The target is fructose PTS transporter subunit IIA from Bacillota, or possibly one domain of it: MELKDLIKESTIKLQLDAKDKNSVLDEMIKLLVDDNVVTDKNKFKKDILAREELSNTGIGFEIAIPHAKSKAVKEARIAIGITNNGIDYGSIDGQDIKMIFMIAVSEDQSDLHLKALANLSRKLMHDEFRESILNAKTEKEIIDML

The starting design is a 67-residue minibinder: QVNKKFQKMLNKVLKKMKKLFVTESYYEEEIEEIEKLFKELFKVAKSEEEKKYAENLEFLFRVAVKF

This is the structural model for those sequences.
Amino acid sequence: MELKDLIKESTIKLQLDAKDKNSVLDEMIKLLVDDNVVTDKNKFKKDILAREELSNTGIGFEIAIPHAKSKAVKEARIAIGITNNGIDYGSIDGQDIKMIFMIAVSEDQSDLHLKALANLSRKLMHDEFRESILNAKTEKEIIDML
Amino acid sequence: QVNKKFQKMLNKVLKKMKKLFVTESYYEEEIEEIEKLFKELFKVAKSEEEKKYAENLEFLFRVAVKF
Repeated sequence: MELKDLIKESTIKLQLDAKDKNSVLDEMIKLLVDDNVVTDKNKFKKDILAREELSNTGIGFEIAIPHAKSKAVKEARIAIGITNNGIDYGSIDGQDIKMIFMIAVSEDQSDLHLKALANLSRKLMHDEFRESILNAKTEKEIIDML
Repeated sequence: QVNKKFQKMLNKVLKKMKKLFVTESYYEEEIEEIEKLFKELFKVAKSEEEKKYAENLEFLFRVAVKF
């Protein structure tokens, strides 16, 4: 499974409008709703928040990776959002986030979200990769980096 | 008030994780070293937020190593 198979230009937003954690999650979910992979916005948000409540998905390096396995998801998709101004996500390392990778998978996929998390986490440890994402000028550039 | 011991240990864990994944060399001794650092991180965690963060980070580490 390659990450680029889970991402579309339509699920990438190079400049998020949201300025706080709750609104950025709404904005990211909207990308997935508009892509027609999330069929019940409220159900999916509930599942995202339930996962977030177990542990904050702000993983450091100015990155958050909200994720959920949900009955409201028809097929696996990743939404990517960028905000160079930063958002207070409540990350314990004290840094704002500038990149959000929202991972949605259906409940039928036993470990697909774990495989996506693993692949994404490994890539995000590279400084050059993070810099390239932050400086991308088009959605296609981001897809090509994956 | 910032838990300076937790932050210092967290930075050490993140640095070792970054090095492991950048070199793509997943020797068992290096993985075990990072697991030991997580144990030290849990020892210095005071708040529920710090404990939850450490648990999440360790989970992400284990998943990234496994898959």

At one end of the site, target loops present I59, F61, I92 and D93. At the other, target helices offer L114, A118, R122 and M125, with H126 and D127 close by. The binder meets this surface mainly with helices 1 and 3. All structures and outcomes here are computed, and none has been checked by experiment.

## Mutant 1: Y53Q and F67D

Binder Y53, in helix 3, rests on target I92, and the C-terminal F67 lies against target L114 and K115. The predicted outcome for engagement of the target is a loss. The mutant has no reliable placement, so its contacts are unknown. Aspartate may be a poor neighbor for L114, but either replacement could be responsible.

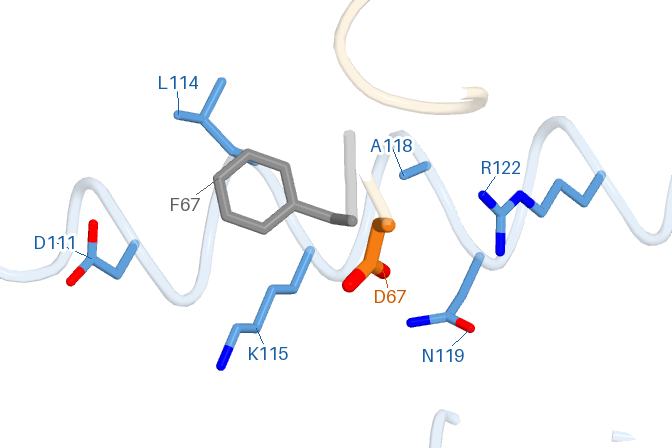
F67D near target L114, K115 and A118, with the old side chain in gray, the new one in orange and target residues in blue. In every panel, a dashed line is a polar contact in that particular model; a bond that most other predictions lack is treated as absent in the text.

## Mutant 2: F21Q

In helix 1, binder F21 leans on target R122 and M125. Against the running best, still the starting design, the variant's predicted binding is worse. The model cannot dock it convincingly. Methionine and the arginine stalk make good partners for an aromatic ring, and a flexible, polar glutamine probably covers them poorly.

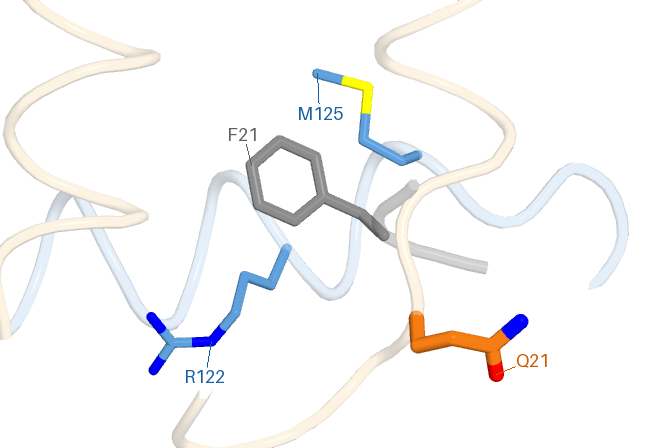
F21Q, overlaid on the earlier design's pose, beside target R122 and M125.

## Mutant 3: V22M and A64H

Binder V22 in helix 1 touches target H126, while A64 in helix 3 hydrogen-bonds through its backbone to target R122. The computed call on binding is unfavorable, and no dependable pose emerges. Both side chains grow, so crowding is plausible, especially where the backbone sits close to the target at position 64.

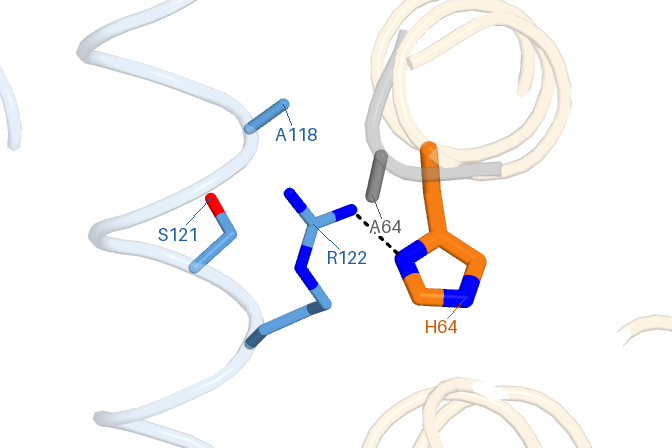
A64H next to target A118, S121 and R122.

## Mutant 4: V22Q and E49V

This mutant replaces V22, which meets target H126, and E49 in helix 3, which brushes target I92. In the modelling, the pair appears to compromise binding. Its position on the target is uncertain. Both longer side chains tried at 22 accompany losses, which hints that compact valine suits the spot, though neither is tested alone.

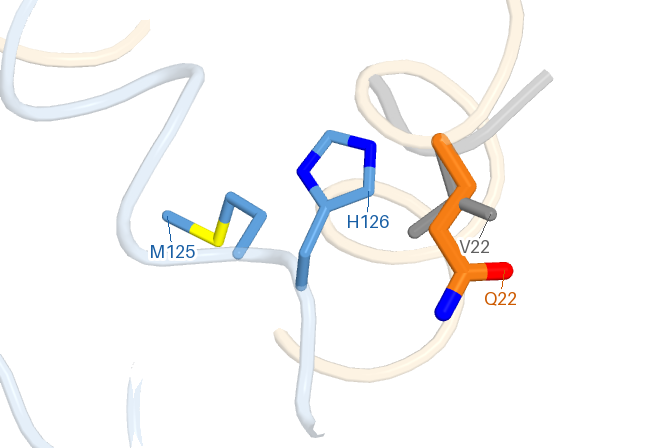
V22Q, superimposed on the earlier design's pose, with target M125 and H126.

## Mutant 5: F21Y and V63I

Binder F21 sits on target R122 and M125, and V63 in helix 3 sits on target L114 and A118. Relative to the running best, the predicted interaction is neither stronger nor weaker, so the starting design stays. The pose is too uncertain to read contacts from. Keeping a ring at 21 and a branched hydrophobe at 63 may explain the tolerance.

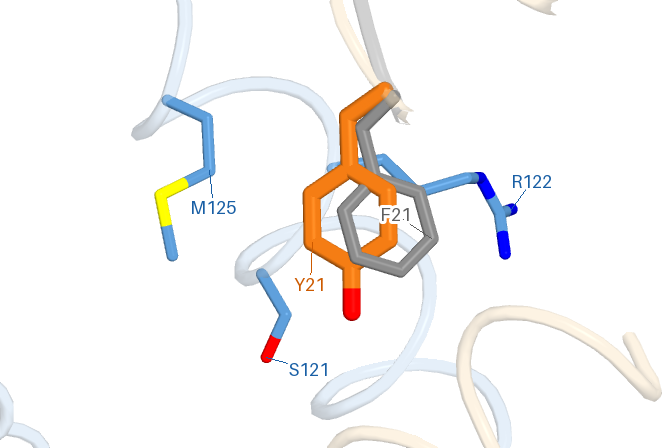
F21Y alongside target S121, R122 and M125.

## Mutant 6: F67P

Here the only replacement is at F67, the terminal residue covering target L114 and K115. It appears to impair predicted binding, and the complex has no trustworthy arrangement. Proline offers less reach than phenylalanine and constrains the backbone, so it probably cannot cover L114 in the same way.

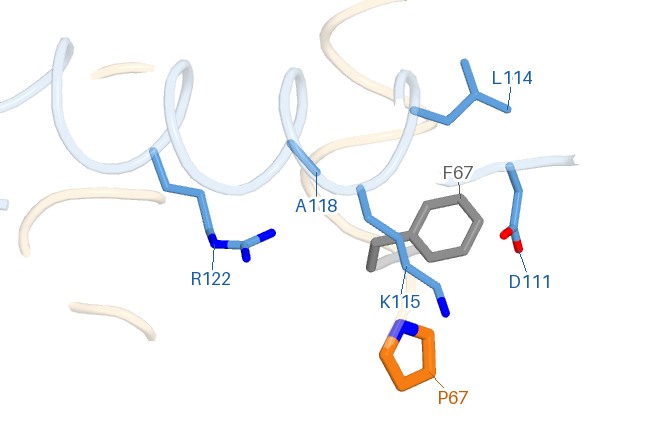
F67P, placed on the earlier design's pose, near target L114, K115 and A118.

## Mutant 7: L14K and F67H

Binder L14, in helix 1, contacts target F61, and F67 contacts target L114 and K115. The predicted outcome for engagement is a large improvement, and this becomes the running best.

K14 keeps the contact with F61, hydrogen-bonds to the target's I59 backbone and forms a salt bridge with target D93. H67 stays on L114 but leaves K115. Binder Y53 also gains packing and a hydrogen bond with D93. Lysine likely suits this mixed patch because its stalk can lie on a ring while its tip reaches polar partners. Still, the credit cannot be split between the two replacements.

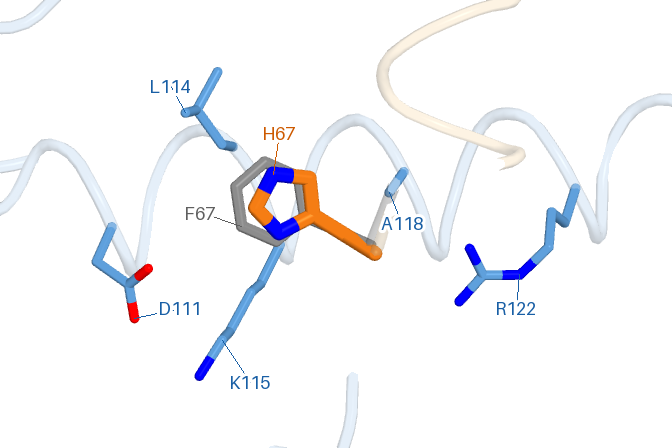
F67H with target L114, K115 and A118 nearby.

## Mutant 8: Y53S

By now binder Y53 lies against target I92 and D93 and hydrogen-bonds to D93 and the I59 backbone. Compared with the running best, the serine variant is predicted to bind better, and it is carried forward.

S53 retains only the I92 contact, and binder E50 comes off I92. In helix 1, however, Q7 gains packing against target D93, L10 against I92 and M17 against M125. Removing the bulky ring may let that helix settle closer, outweighing the lost hydrogen bonds.

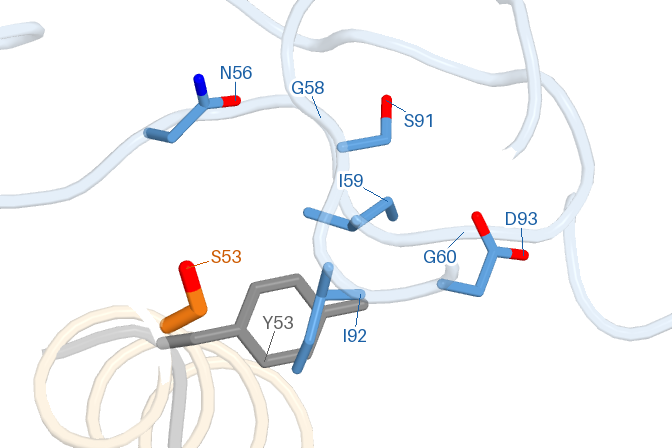
Y53S among target N56, I59, I92 and D93.

## Mutant 9: E49K and E58Q

Neither of these helix 3 glutamates has a lasting target contact in the running best. The computed verdict on binding is favorable, and both replacements are kept.

K49 reaches the backbone of target G90 with a hydrogen bond, which glutamate cannot normally donate. Q58 stays clear of the target, and binder L60 loses touch with target I65. The new bond is the visible candidate, but shedding negative charge near a loop bearing D93 could also help.

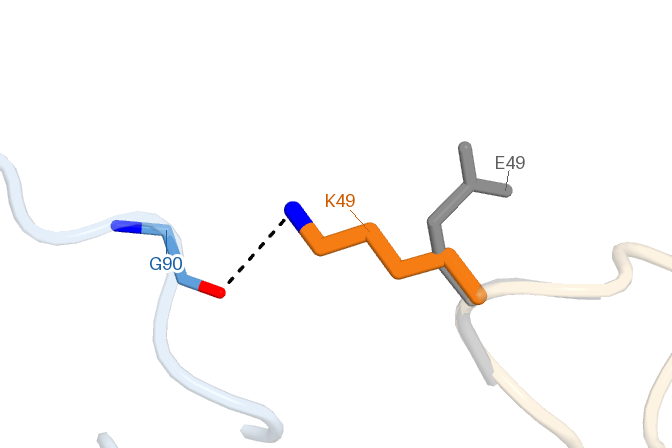
E49K beside target G90.

## Mutant 10: M17Y and S25I

Binder M17 in helix 1 nestles against target M125, while S25, in the following loop, makes no consistent contact. The modelling suggests that this pair severely compromises binding, and it yields no credible pose. A rigid tyrosine may not fit where methionine can bend. That makes M17Y the likelier cause, although it is not isolated.

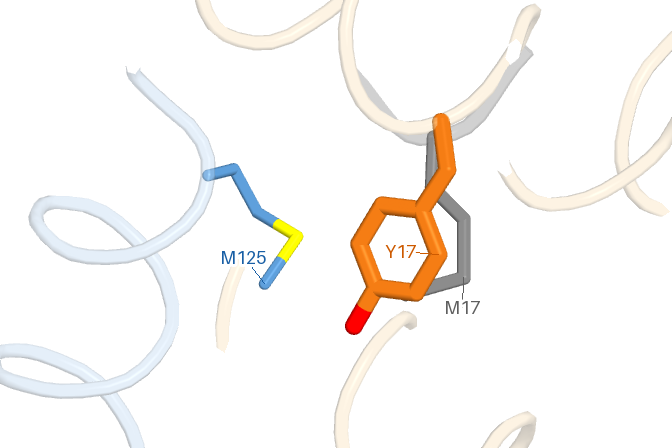
M17Y facing target M125.

## Mutant 11: K52H

Binder K52, in helix 3, lies along target S55. Relative to the running best, histidine makes the predicted interaction much weaker.

H52 keeps S55 and adds a hydrogen bond to the target's L54 backbone. Binder N56 gains hydrogen bonds to target S55 and the backbone of target N56, while binder K18 slips off target M125. These contacts do not explain so large a drop, and they show that extra hydrogen bonds need not mean a better design.

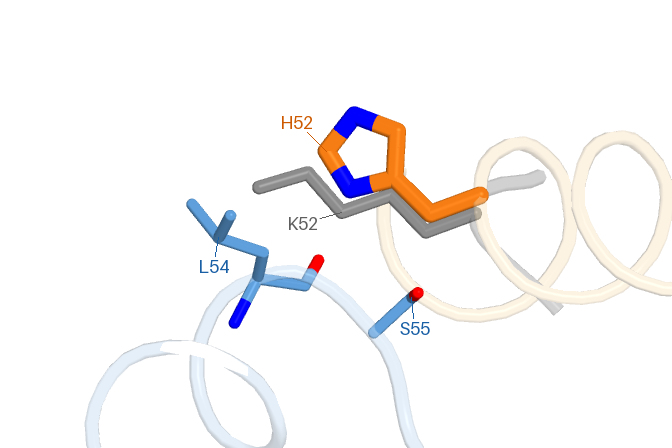
K52H next to target L54 and S55.

## Mutant 12: K14H, S25I, S53D and L60M

In the running best, K14 touches target F61 and forms a salt bridge with D93, and S25 has no regular partner. S53 meets target I92, and L60 in helix 3 meets target I59. Together the replacements appear to improve predicted binding, and all four are carried forward.

H14 gives up the salt bridge but keeps F61 and hydrogen-bonds to the I59 backbone. D53 stays on I92 and adds a hydrogen bond to the backbone of target N56. M60 only grazes target I59, I65, L117 and S121, and I25 makes no stable contact. Elsewhere, binder Y26 settles on target R122 and L57 on I59, while K52 leaves S55.

The backbone bonds from 14 and 53 may seat the binder more firmly, but no single replacement can claim the gain. The presence of S25I here adds to the suspicion of M17Y in mutant 10.

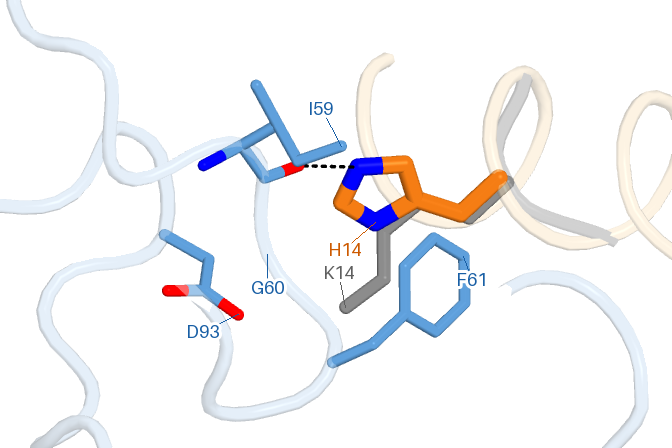
K14H among target I59, G60, F61 and D93.

## Mutant 13: F6H, F21L, D53E and F59N

Binder F6 in helix 1 rests on target I92, and F21 on R122 and M125. D53 touches I92 and bonds to the target's N56 backbone, while F59 in helix 3 just skims target L114. The predicted outcome for engagement is a heavy loss, with no well-defined complex. Three phenylalanines disappear and the acid at 53 lengthens, so both packing and hydrogen-bond geometry could suffer.

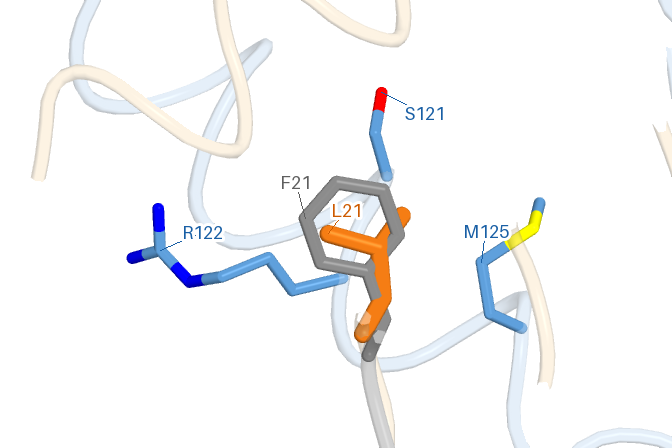
F21L, overlaid on the earlier design's pose, near target S121, R122 and M125.

## Mutant 14: K18L and K49H

Binder K18 in helix 1 lies against target F61 and D127 and forms a salt bridge with D127, despite the like charge of target R130 nearby. K49 bonds to the target's G90 backbone. Set against the running best, this variant's predicted binding is far worse, and its docking is unresolved. Leucine cannot make the salt bridge and histidine may fall short of G90, so either change could account for it.

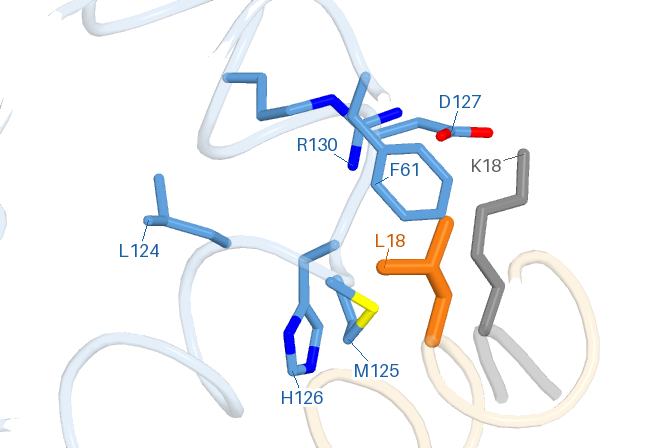
K18L, superimposed on the earlier design's pose, with target F61, D127 and R130.

## Mutant 15: L10A and H14K

Binder L10 in helix 1 covers target I92 and D93, and H14 contacts target F61 and the I59 backbone. The computed call on binding is strongly unfavorable. No secure pose is found. Since lysine at 14 served in earlier running bests, trimming L10 away from I92 is the more likely cause, though lysine might also suit the new surroundings less well.

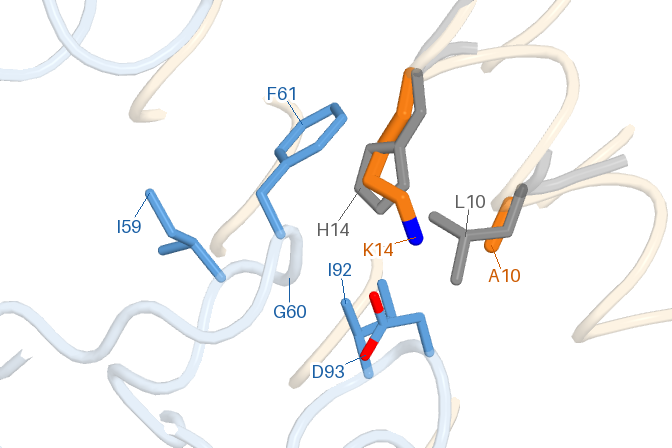
H14K and L10A beside target I59, F61, I92 and D93.

## Mutant 16: L57I and A64F

Binder L57 in helix 3 spans target I59 and I92, and the A64 backbone bonds to target R122. In the predictions, the pair appears to damage binding badly, leaving the placement in doubt. As in mutant 3, a ring at 64 may push the helix away from R122. Isoleucine's different branching could also disturb the fit at 57.

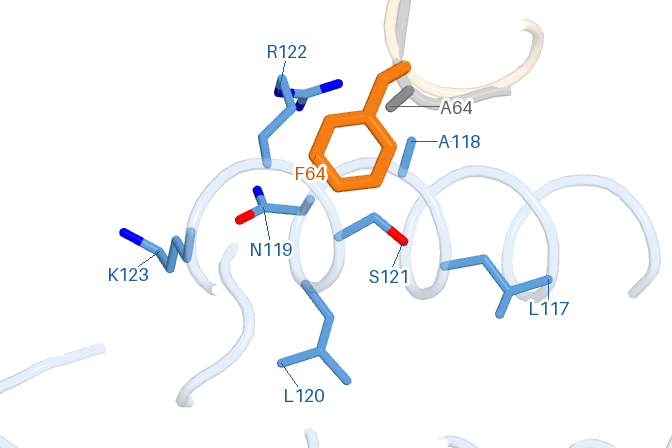
A64F, placed on the earlier design's pose, near target A118, S121 and R122.

## What this target wants

The overall best is mutant 12, which has a confidently modelled interface and is predicted to bind far better than the start. It carries L14H, S25I, E49K, Y53D, E58Q, L60M and F67H.

Its sequence is: QVNKKFQKMLNKVHKKMKKLFVTEIYYEEEIEEIEKLFKELFKVAKSEKEKKDAENLQFMFRVAVKH

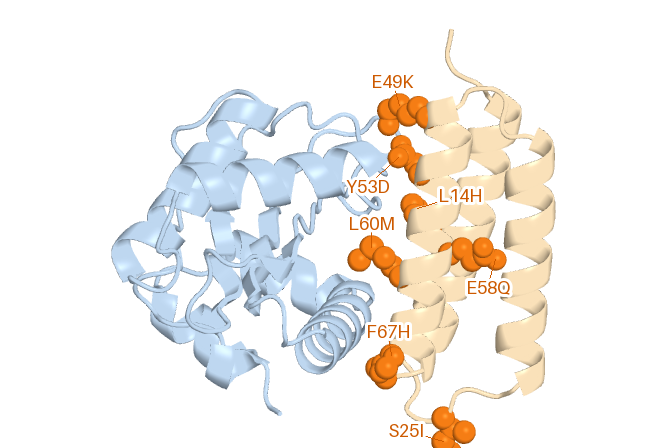
The final complex, with the target in pale blue, the binder in pale orange and side chains that differ from the start as orange spheres.

Around target I59 and I92, the predictions favor hydrophobic cover from binder F6, L10 and L57, with a short polar residue, serine or aspartate, at 53. They also favor side chains that can bond to the target's exposed loop backbone: histidine or lysine at 14, lying on target F61, and lysine at 49, reaching target G90. Binder Q7 and N56 add hydrogen bonds to the target's I92 backbone and R51, respectively, though neither is varied.

On the helical side, the predictions favor an aromatic ring at 21 over target R122 and M125, flexible methionine at 17, and lysine at 18 for target D127. Compact V22 meets target H126, a branched hydrophobe at 63 and histidine at 67 cover target L114, and a small residue at 64 appears to leave room for the backbone bond to R122.

The clearest replacements to avoid, each tested alone, are F21Q, K52H and F67P. Rings at 17 or 64, longer side chains at 22, alanine at 10 and leucine at 18 also go with predicted losses, but only in combination with other changes.